# Editing a minibinder against an MmcQ/YjbR family protein

The target is a predicted DNA-binding protein of the MmcQ/YjbR family from Xanthomonadales, possibly one domain of it.

Target sequence: MAKKASQRDLDSWLGRLPGVSTDVKWGADLCYLVRDKMFCVYCLEGEGKGSLSFKAGEDRFLELTDRPGFVPAPYLARAHWVKLDDTSVLPREELQALLRQAYDLIVAKLPKKVQKELAAG

Starting binder sequence: MSEEKDKLLEEALEVVDQYADPDSDDAVWAKYSAYKMAKGMTPEELKEYLEKFVEEFKEYIEKQ

Co-folded model of the target and the binder:
Amino acid sequence: MAKKASQRDLDSWLGRLPGVSTDVKWGADLCYLVRDKMFCVYCLEGEGKGSLSFKAGEDRFLELTDRPGFVPAPYLARAHWVKLDDTSVLPREELQALLRQAYDLIVAKLPKKVQKELAAG
Amino acid sequence: MSEEKDKLLEEALEVVDQYADPDSDDAVWAKYSAYKMAKGMTPEELKEYLEKFVEEFKEYIEKQ
Repeated sequence: MAKKASQRDLDSWLGRLPGVSTDVKWGADLCYLVRDKMFCVYCLEGEGKGSLSFKAGEDRFLELTDRPGFVPAPYLARAHWVKLDDTSVLPREELQALLRQAYDLIVAKLPKKVQKELAAG
Repeated sequence: MSEEKDKLLEEALEVVDQYADPDSDDAVWAKYSAYKMAKGMTPEELKEYLEKFVEEFKEYIEKQ
């Protein structure tokens, strides 16, 4: 089992990505966004504390949900979001790569001029 | 989530998927919001909330 990902870990991994902002919604859900579009949600408090939901994308959704520890995000399966109740089931490098992929999936759908603006920094 | 609340959510969120691409940011935001709000409500409160939520979502999409 790897070490559970903390808010500090997520801020370190995702905060350096171009255009990332954060917002706390629904009282205790830390949302990571790019151009106001969510790609990752971390539960700060309560029953689901420490769980992580993120965009897996159509290409990887079935692969990821077949793995131990992953489920379709509640009511978001058709959006191809997954939920990981316990982040320690993955090596930290793999988790970081999956979250980078979630970010890239959102960015790829933005207008090309916006993508260029994000790349210029 | 109780079976009663789960049924209410599934019915309302099917409407969300009819009015927007299920993979769109609007649909994701709407479904995530409804799911998170439902946790703190009784089934009766949730039913009233979802009726208003769905009407507001339709109006939002129609104005886009």

All structures and binding changes described here are a computational model's predictions, not laboratory observations.

## Mutant 1: K31Y

With K31Y, the binder was predicted to grip the target less well. Lys31, in the binder's second helix, had rested against target Leu76, and the tyrosine also reached target Arg78 and Ala79. Binder Glu10 gained a salt bridge to that arginine, but binder Tyr32 and Ser33 lost their packing against target Ser53 and Trp26, respectively. Those losses may have outweighed the gains. The starting design remained the incumbent.

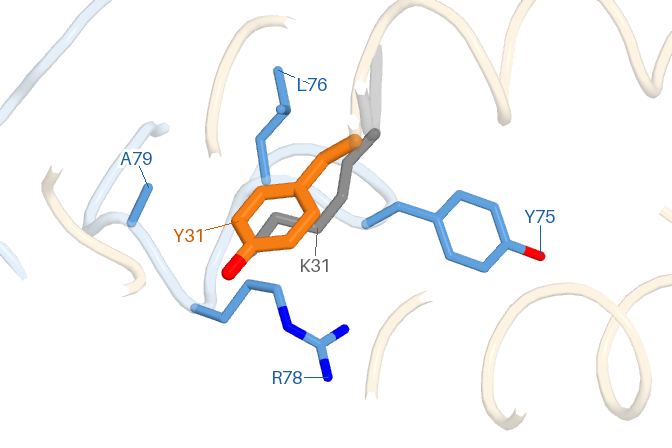
K31Y beside target Tyr75, Leu76, Arg78 and Ala79, with the old side chain in gray, the new one in orange and target residues in blue. Here and below, any dashes link polar atoms that lie close in one sampled model; the text counts only contacts that most of the models share.

## Mutant 2: V15E

For V15E, predicted binding was far lower. Val15, in the binder's first helix, had made no consistent contact with the target, yet the mutant could not be placed reliably. Lost contacts cannot explain this, but a charge replacing a hydrophobic side chain may have disturbed the binder's own fold. The edit was dropped.

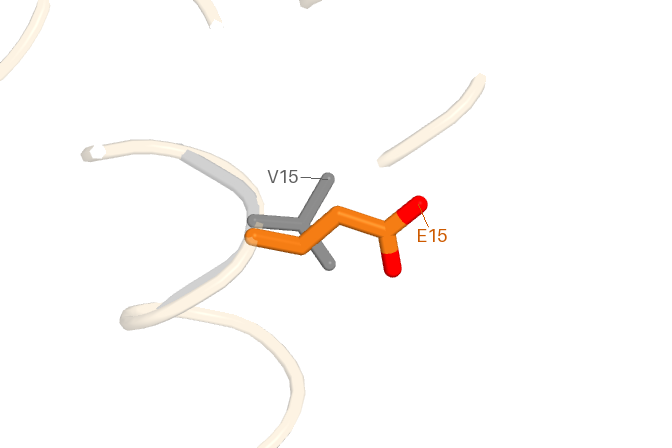
V15E laid onto the incumbent's pose, with no target residue near enough to draw.

## Mutant 3: Y35I

Once Y35I was introduced, binding was expected to stay about level with the incumbent's. Tyr35, in the binder's second helix, had lain against target Pro74 and Tyr75, whereas isoleucine met target Tyr75 and Leu76. Trading one hydrophobic contact for another seemed to cost little, suggesting that a ring was not essential here. The incumbent stayed.

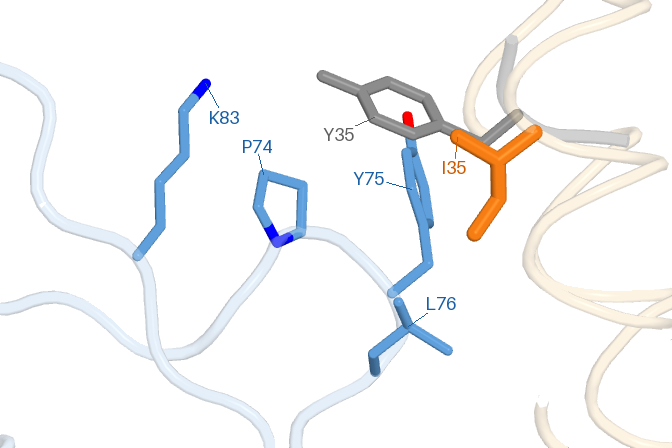
Y35I with target Pro74, Tyr75, Leu76 and Lys83.

## Mutant 4: P22A/S33T

Under P22A/S33T, predicted affinity moved upward. In the loop between the binder's first two helices, Ala22 touched target Arg78 as the proline had. In the second helix, Thr33 still leaned on target Trp26 but lacked the serine's hydrogen bond to it. Binder Asp23 also lost a salt bridge to target Lys55. The contacts did not explain the improvement, and neither edit could be credited alone. Both were carried forward in the new incumbent.

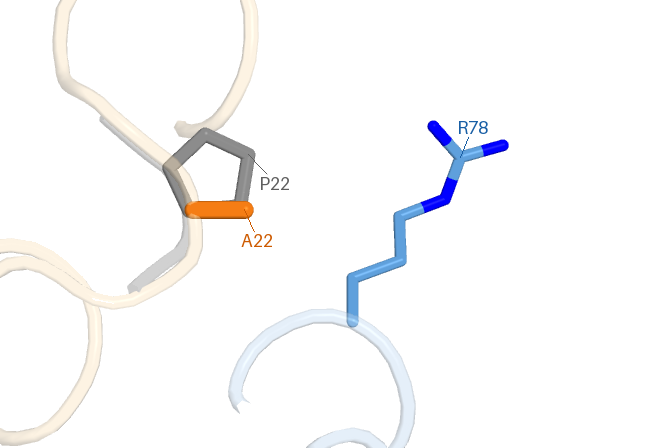
P22A next to target Arg78.

## Mutant 5: D6I

With D6I, the modelled grip on the target was much weaker. Asp6, early in the binder's first helix, had both nestled against target Tyr75 and hydrogen-bonded to it. Isoleucine, whose side chain cannot form such a bond, only grazed the tyrosine, and binder Glu10 lost its contact there too. Target Tyr75 apparently needed a polar partner at this position. Asp6 was retained.

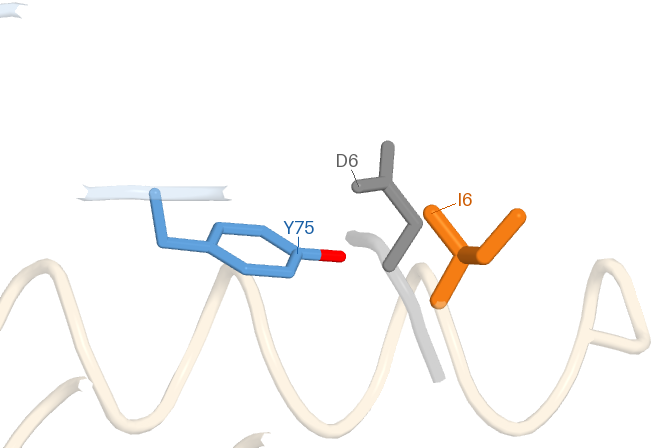
D6I beside target Tyr75.

## Mutant 6: M1Q/L9F

For M1Q/L9F, computed binding was far lower. Met1, at the binder's tip, had only brushed target Tyr75, while Leu9 in the first helix had sat against it. No trustworthy complex emerged for the mutant. A rigid phenylalanine ring may have crowded the leucine's space, though the two edits could not be separated. Neither was kept.

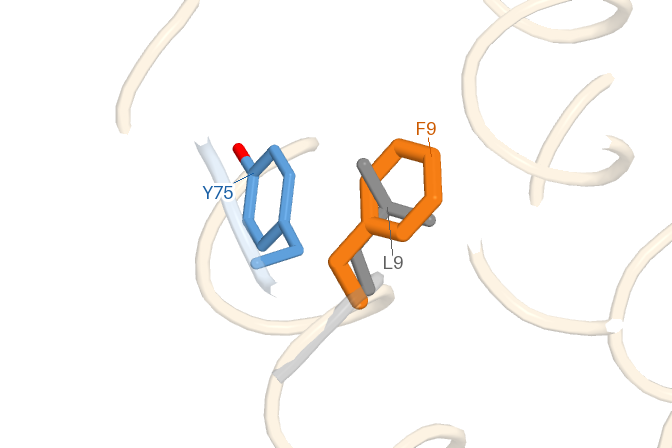
L9F laid onto the incumbent's pose, near target Tyr75.

## Mutant 7: T33V

Once T33V was made, binding was expected to fall far below the incumbent's. Binder Thr33 had rested against target Trp26, and with valine the binding pose became uncertain. The two side chains are similar in shape, but valine has a methyl group in place of the hydroxyl. Since serine had also supported a complex, polarity probably mattered here, even though the incumbent showed no hydrogen bond from this residue to the tryptophan. Threonine stayed.

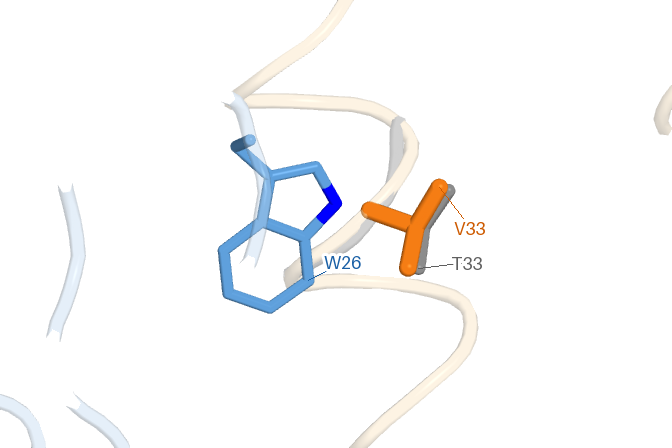
T33V laid onto the incumbent's pose, near target Trp26.

## Mutant 8: L9Y

Under L9Y, modelled affinity moved sharply downward. Unlike the leucine, binder Tyr9 kept no lasting contact with target Tyr75, and the whole binder shifted. Binder Asp6, Ala22 and Asp23 lost packing against target Tyr75, Arg78 and Ala79, respectively. A new salt bridge from binder Lys39 to target Glu47 did not compensate. This single edit strengthened the suspicion that a ring fitted poorly here, and it was discarded.

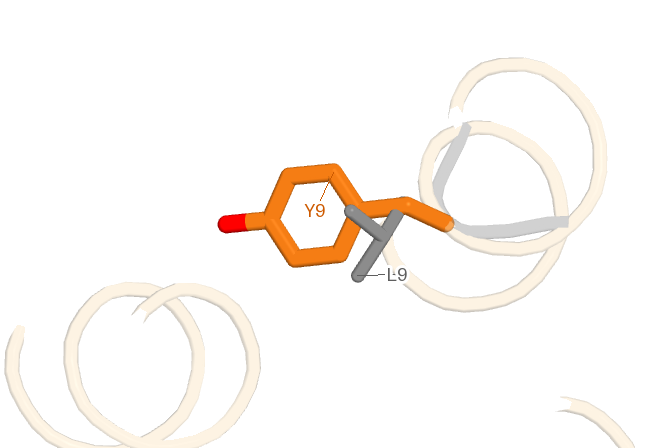
L9Y with the old binder laid onto the new pose, and no target residue near enough to draw.

## Mutant 9: K31Y

With K31Y, now added to P22A/S33T, the binder was predicted to grip the target far better. Binder Lys31 had touched target Leu76, while the tyrosine spanned Leu76 and Arg78, plausibly offering a broad surface without placing a positive charge near the arginine. Binder Glu10 gained a salt bridge to target Arg78, and binder Leu13 gained a backbone hydrogen bond with it.

The same edit had hurt the starting design, so its value depended on the surrounding sequence. The contacts did not fully explain the reversal. This mutant became the incumbent.

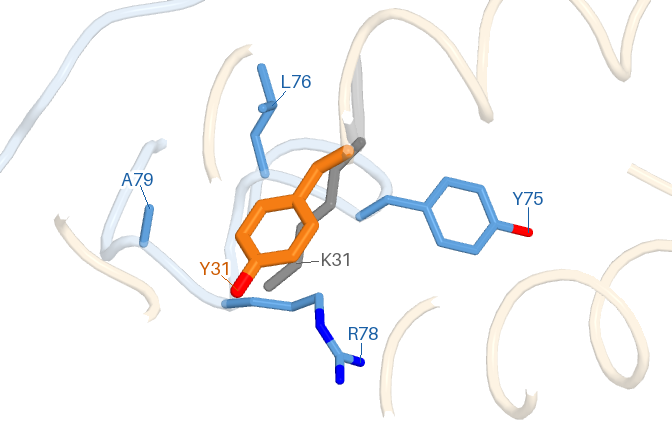
K31Y with target Tyr75, Leu76, Arg78 and Ala79.

## Mutant 10: L9V/A22W

For L9V/A22W, predicted binding was much lower. Binder Val9 still met target Tyr75. In the binder's loop, Ala22 had only skimmed target Arg78 and Ala79, whereas tryptophan pressed against both and reached target His80. However, the hydrogen bonds from binder Leu13 to target Arg78 and from binder Asp23 to target His80 disappeared. The bulky ring may have displaced them, although the smaller valine could share the blame. Both edits were dropped.

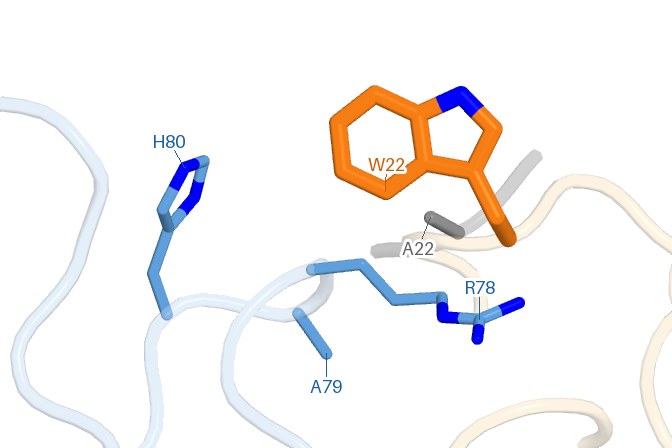
A22W beside target Arg78, Ala79 and His80.

## Mutant 11: D17Y/D23Y

Once D17Y/D23Y was introduced, binding was expected to decrease greatly relative to the incumbent. Asp17, in the binder's first helix, had formed a salt bridge with target Arg78, which Tyr17 hardly reached. Binder Asp23 had hydrogen-bonded to target His80 while lying near the like-charged target Glu58; Tyr23 instead leaned on target Arg78. The pose shifted, and binder Met1, Asp6 and Leu9 lost interactions with target Tyr75. Any relief from repulsion seemed too small to repay the lost polar contacts, so both aspartates stayed.

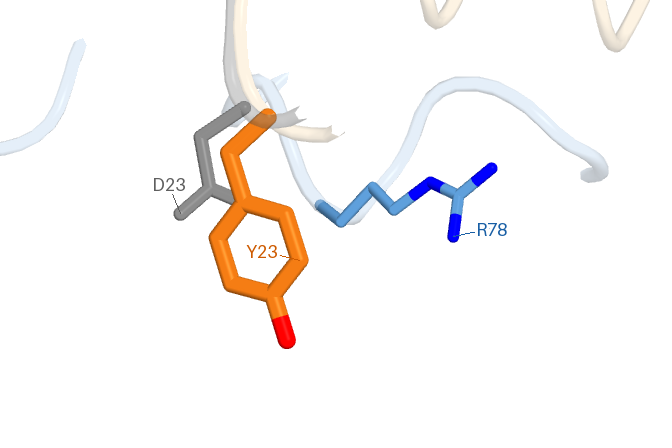
D23Y near target Arg78, with the old binder laid onto the new pose.

## Mutant 12: E14D

Under E14D, computed affinity moved upward. Glu14, in the binder's first helix, had made only glancing contact with target Arg78, but aspartate formed a salt bridge with it. Binder Glu10 added a backbone hydrogen bond with the same arginine, and binder Tyr31 reached target Ala79. The charge was unchanged, so the shorter side chain probably positioned it better. This mutant became the incumbent.

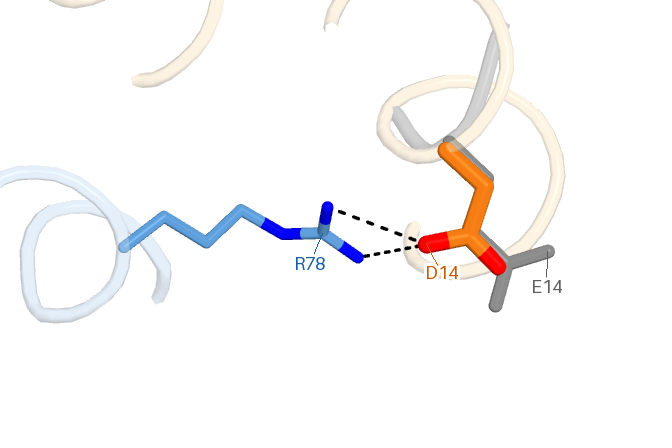
E14D beside target Arg78.

## Mutant 13: Y35G

With Y35G, the binder was predicted to hold the target less well. Glycine gave up binder Tyr35's packing against target Pro74 and scarcely met target Tyr75. Binder Asp6, Glu10 and Leu13 also lost interactions with that target tyrosine. Given that isoleucine had been tolerated, the position seemed to need hydrophobic bulk, and glycine may also have loosened the helix. Tyr35 was retained.

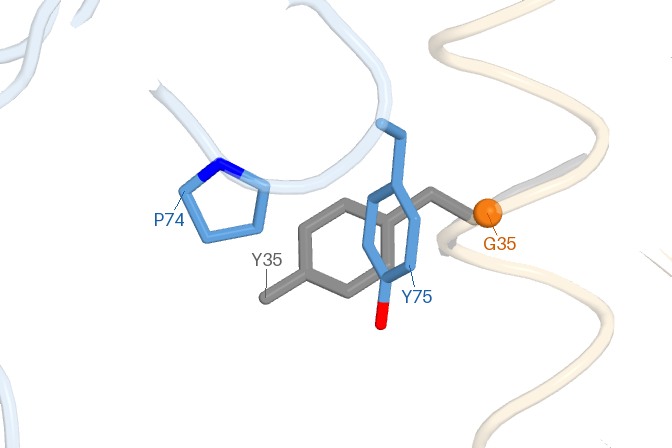
Y35G with target Pro74 and Tyr75.

## Mutant 14: D23G/D25E

For D23G/D25E, modelled binding was far lower. Glycine in the binder's loop gave up Asp23's hydrogen bond to target His80 and most of its contact with target Ala79. At the start of the second helix, Glu25 kept the aspartate's contact with target Lys37 and extended to target Ile106. Binder Trp29, however, came away from target Lys25 and Leu33. Either a looser loop or the longer acid could have been responsible, and neither edit was kept.

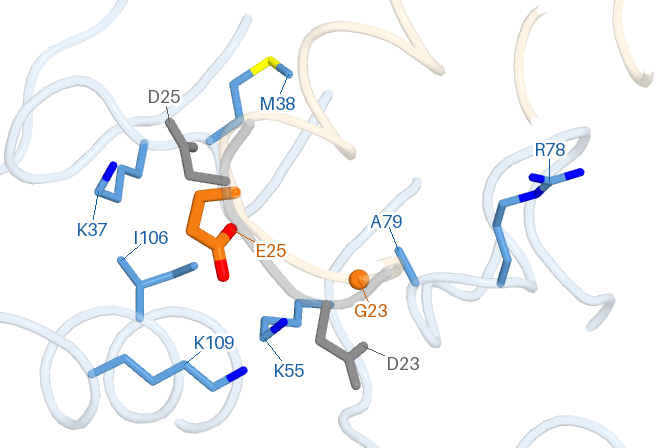
D23G/D25E among target Lys37, Met38, Lys55, Arg78, Ala79, Ile106 and Lys109.

## Mutant 15: L9W

Once L9W was made, binding was expected to drop well below the incumbent's. Binder Leu9 had fitted against target Tyr75, but the tryptophan mutant had no dependable placement. Every aromatic tried here had fared badly, pointing to a space too tight for a ring. The incumbent was unchanged.

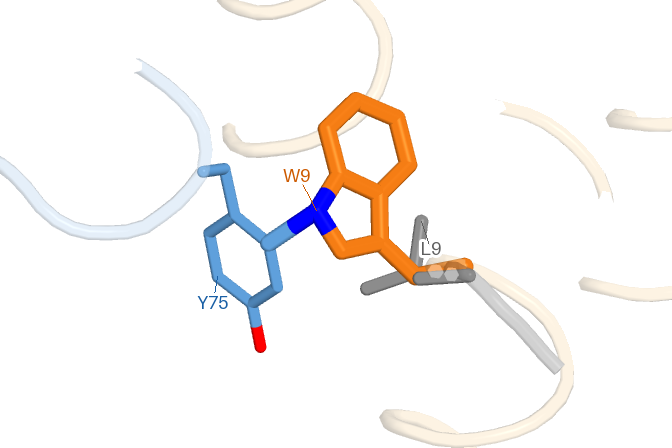
L9W beside target Tyr75.

## Mutant 16: Y31Q

Under Y31Q, predicted affinity moved steeply downward. Binder Tyr31 had covered target Leu76, Arg78 and Ala79, which glutamine only brushed. Target Arg78 also lost its packing with binder Leu13 and its salt bridge with binder Asp17. In this background, the ring seemed to hold the arginine where the first helix could engage it. The edit was dropped.

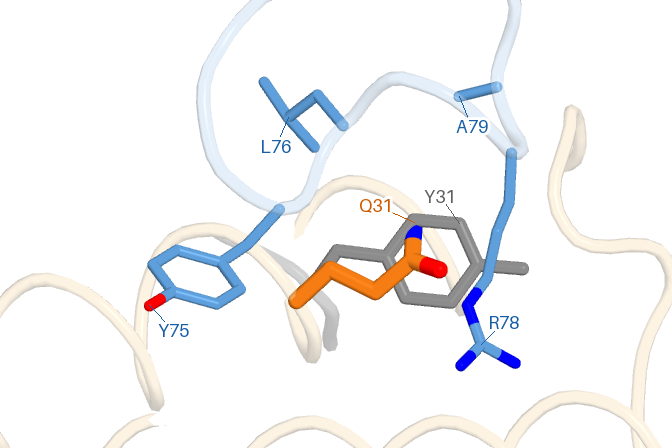
Y31Q with target Tyr75, Leu76, Arg78 and Ala79.

## The final design

The best design overall was mutant 12, carrying E14D/P22A/K31Y/S33T. It was predicted to bind far better than the starting design, and its interface was modelled with confidence.

Final binder sequence: MSEEKDKLLEEALDVVDQYADADSDDAVWAYYTAYKMAKGMTPEELKEYLEKFVEEFKEYIEKQ

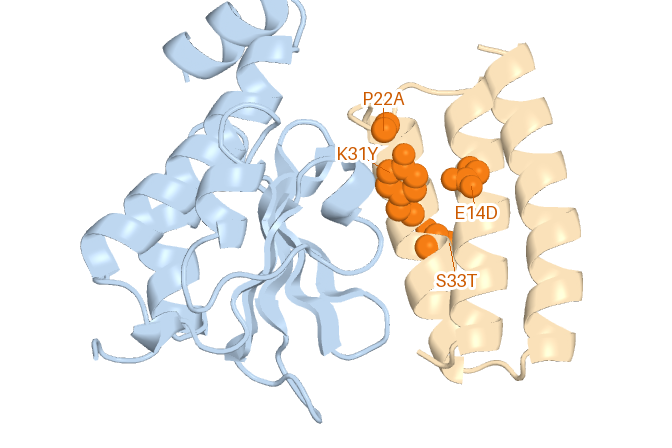
The final complex, with the target in pale blue, the binder in pale orange and the changed side chains as orange spheres.

## What this target wants from a binder

The predictions favored a binder built around target Tyr75 and Arg78. Around the tyrosine, they favored a hydrogen-bonding aspartate at binder position 6, leucine at 9, and a sizeable hydrophobic side chain, tyrosine or isoleucine, at 35. Around the arginine, they favored the binder's acidic row of Glu10, Asp14 and Asp17, supported by Leu13. Tyrosine at binder position 31 helped, but only once P22A/S33T was present.

Binder Trp29, Tyr32 and Lys36 engaged the patch around target Trp26, Asp29 and Met38, although they were never edited. Nearby, binder position 33 appeared to need a small hydroxyl-bearing side chain.

The predictions argued against aromatics at binder position 9, isoleucine at 6, glutamate at 15, glutamine at 31, valine at 33 and glycine at 35. They also cautioned against tryptophan at 22 and against replacing Asp17, Asp23 or Asp25, though those edits were tested only in pairs.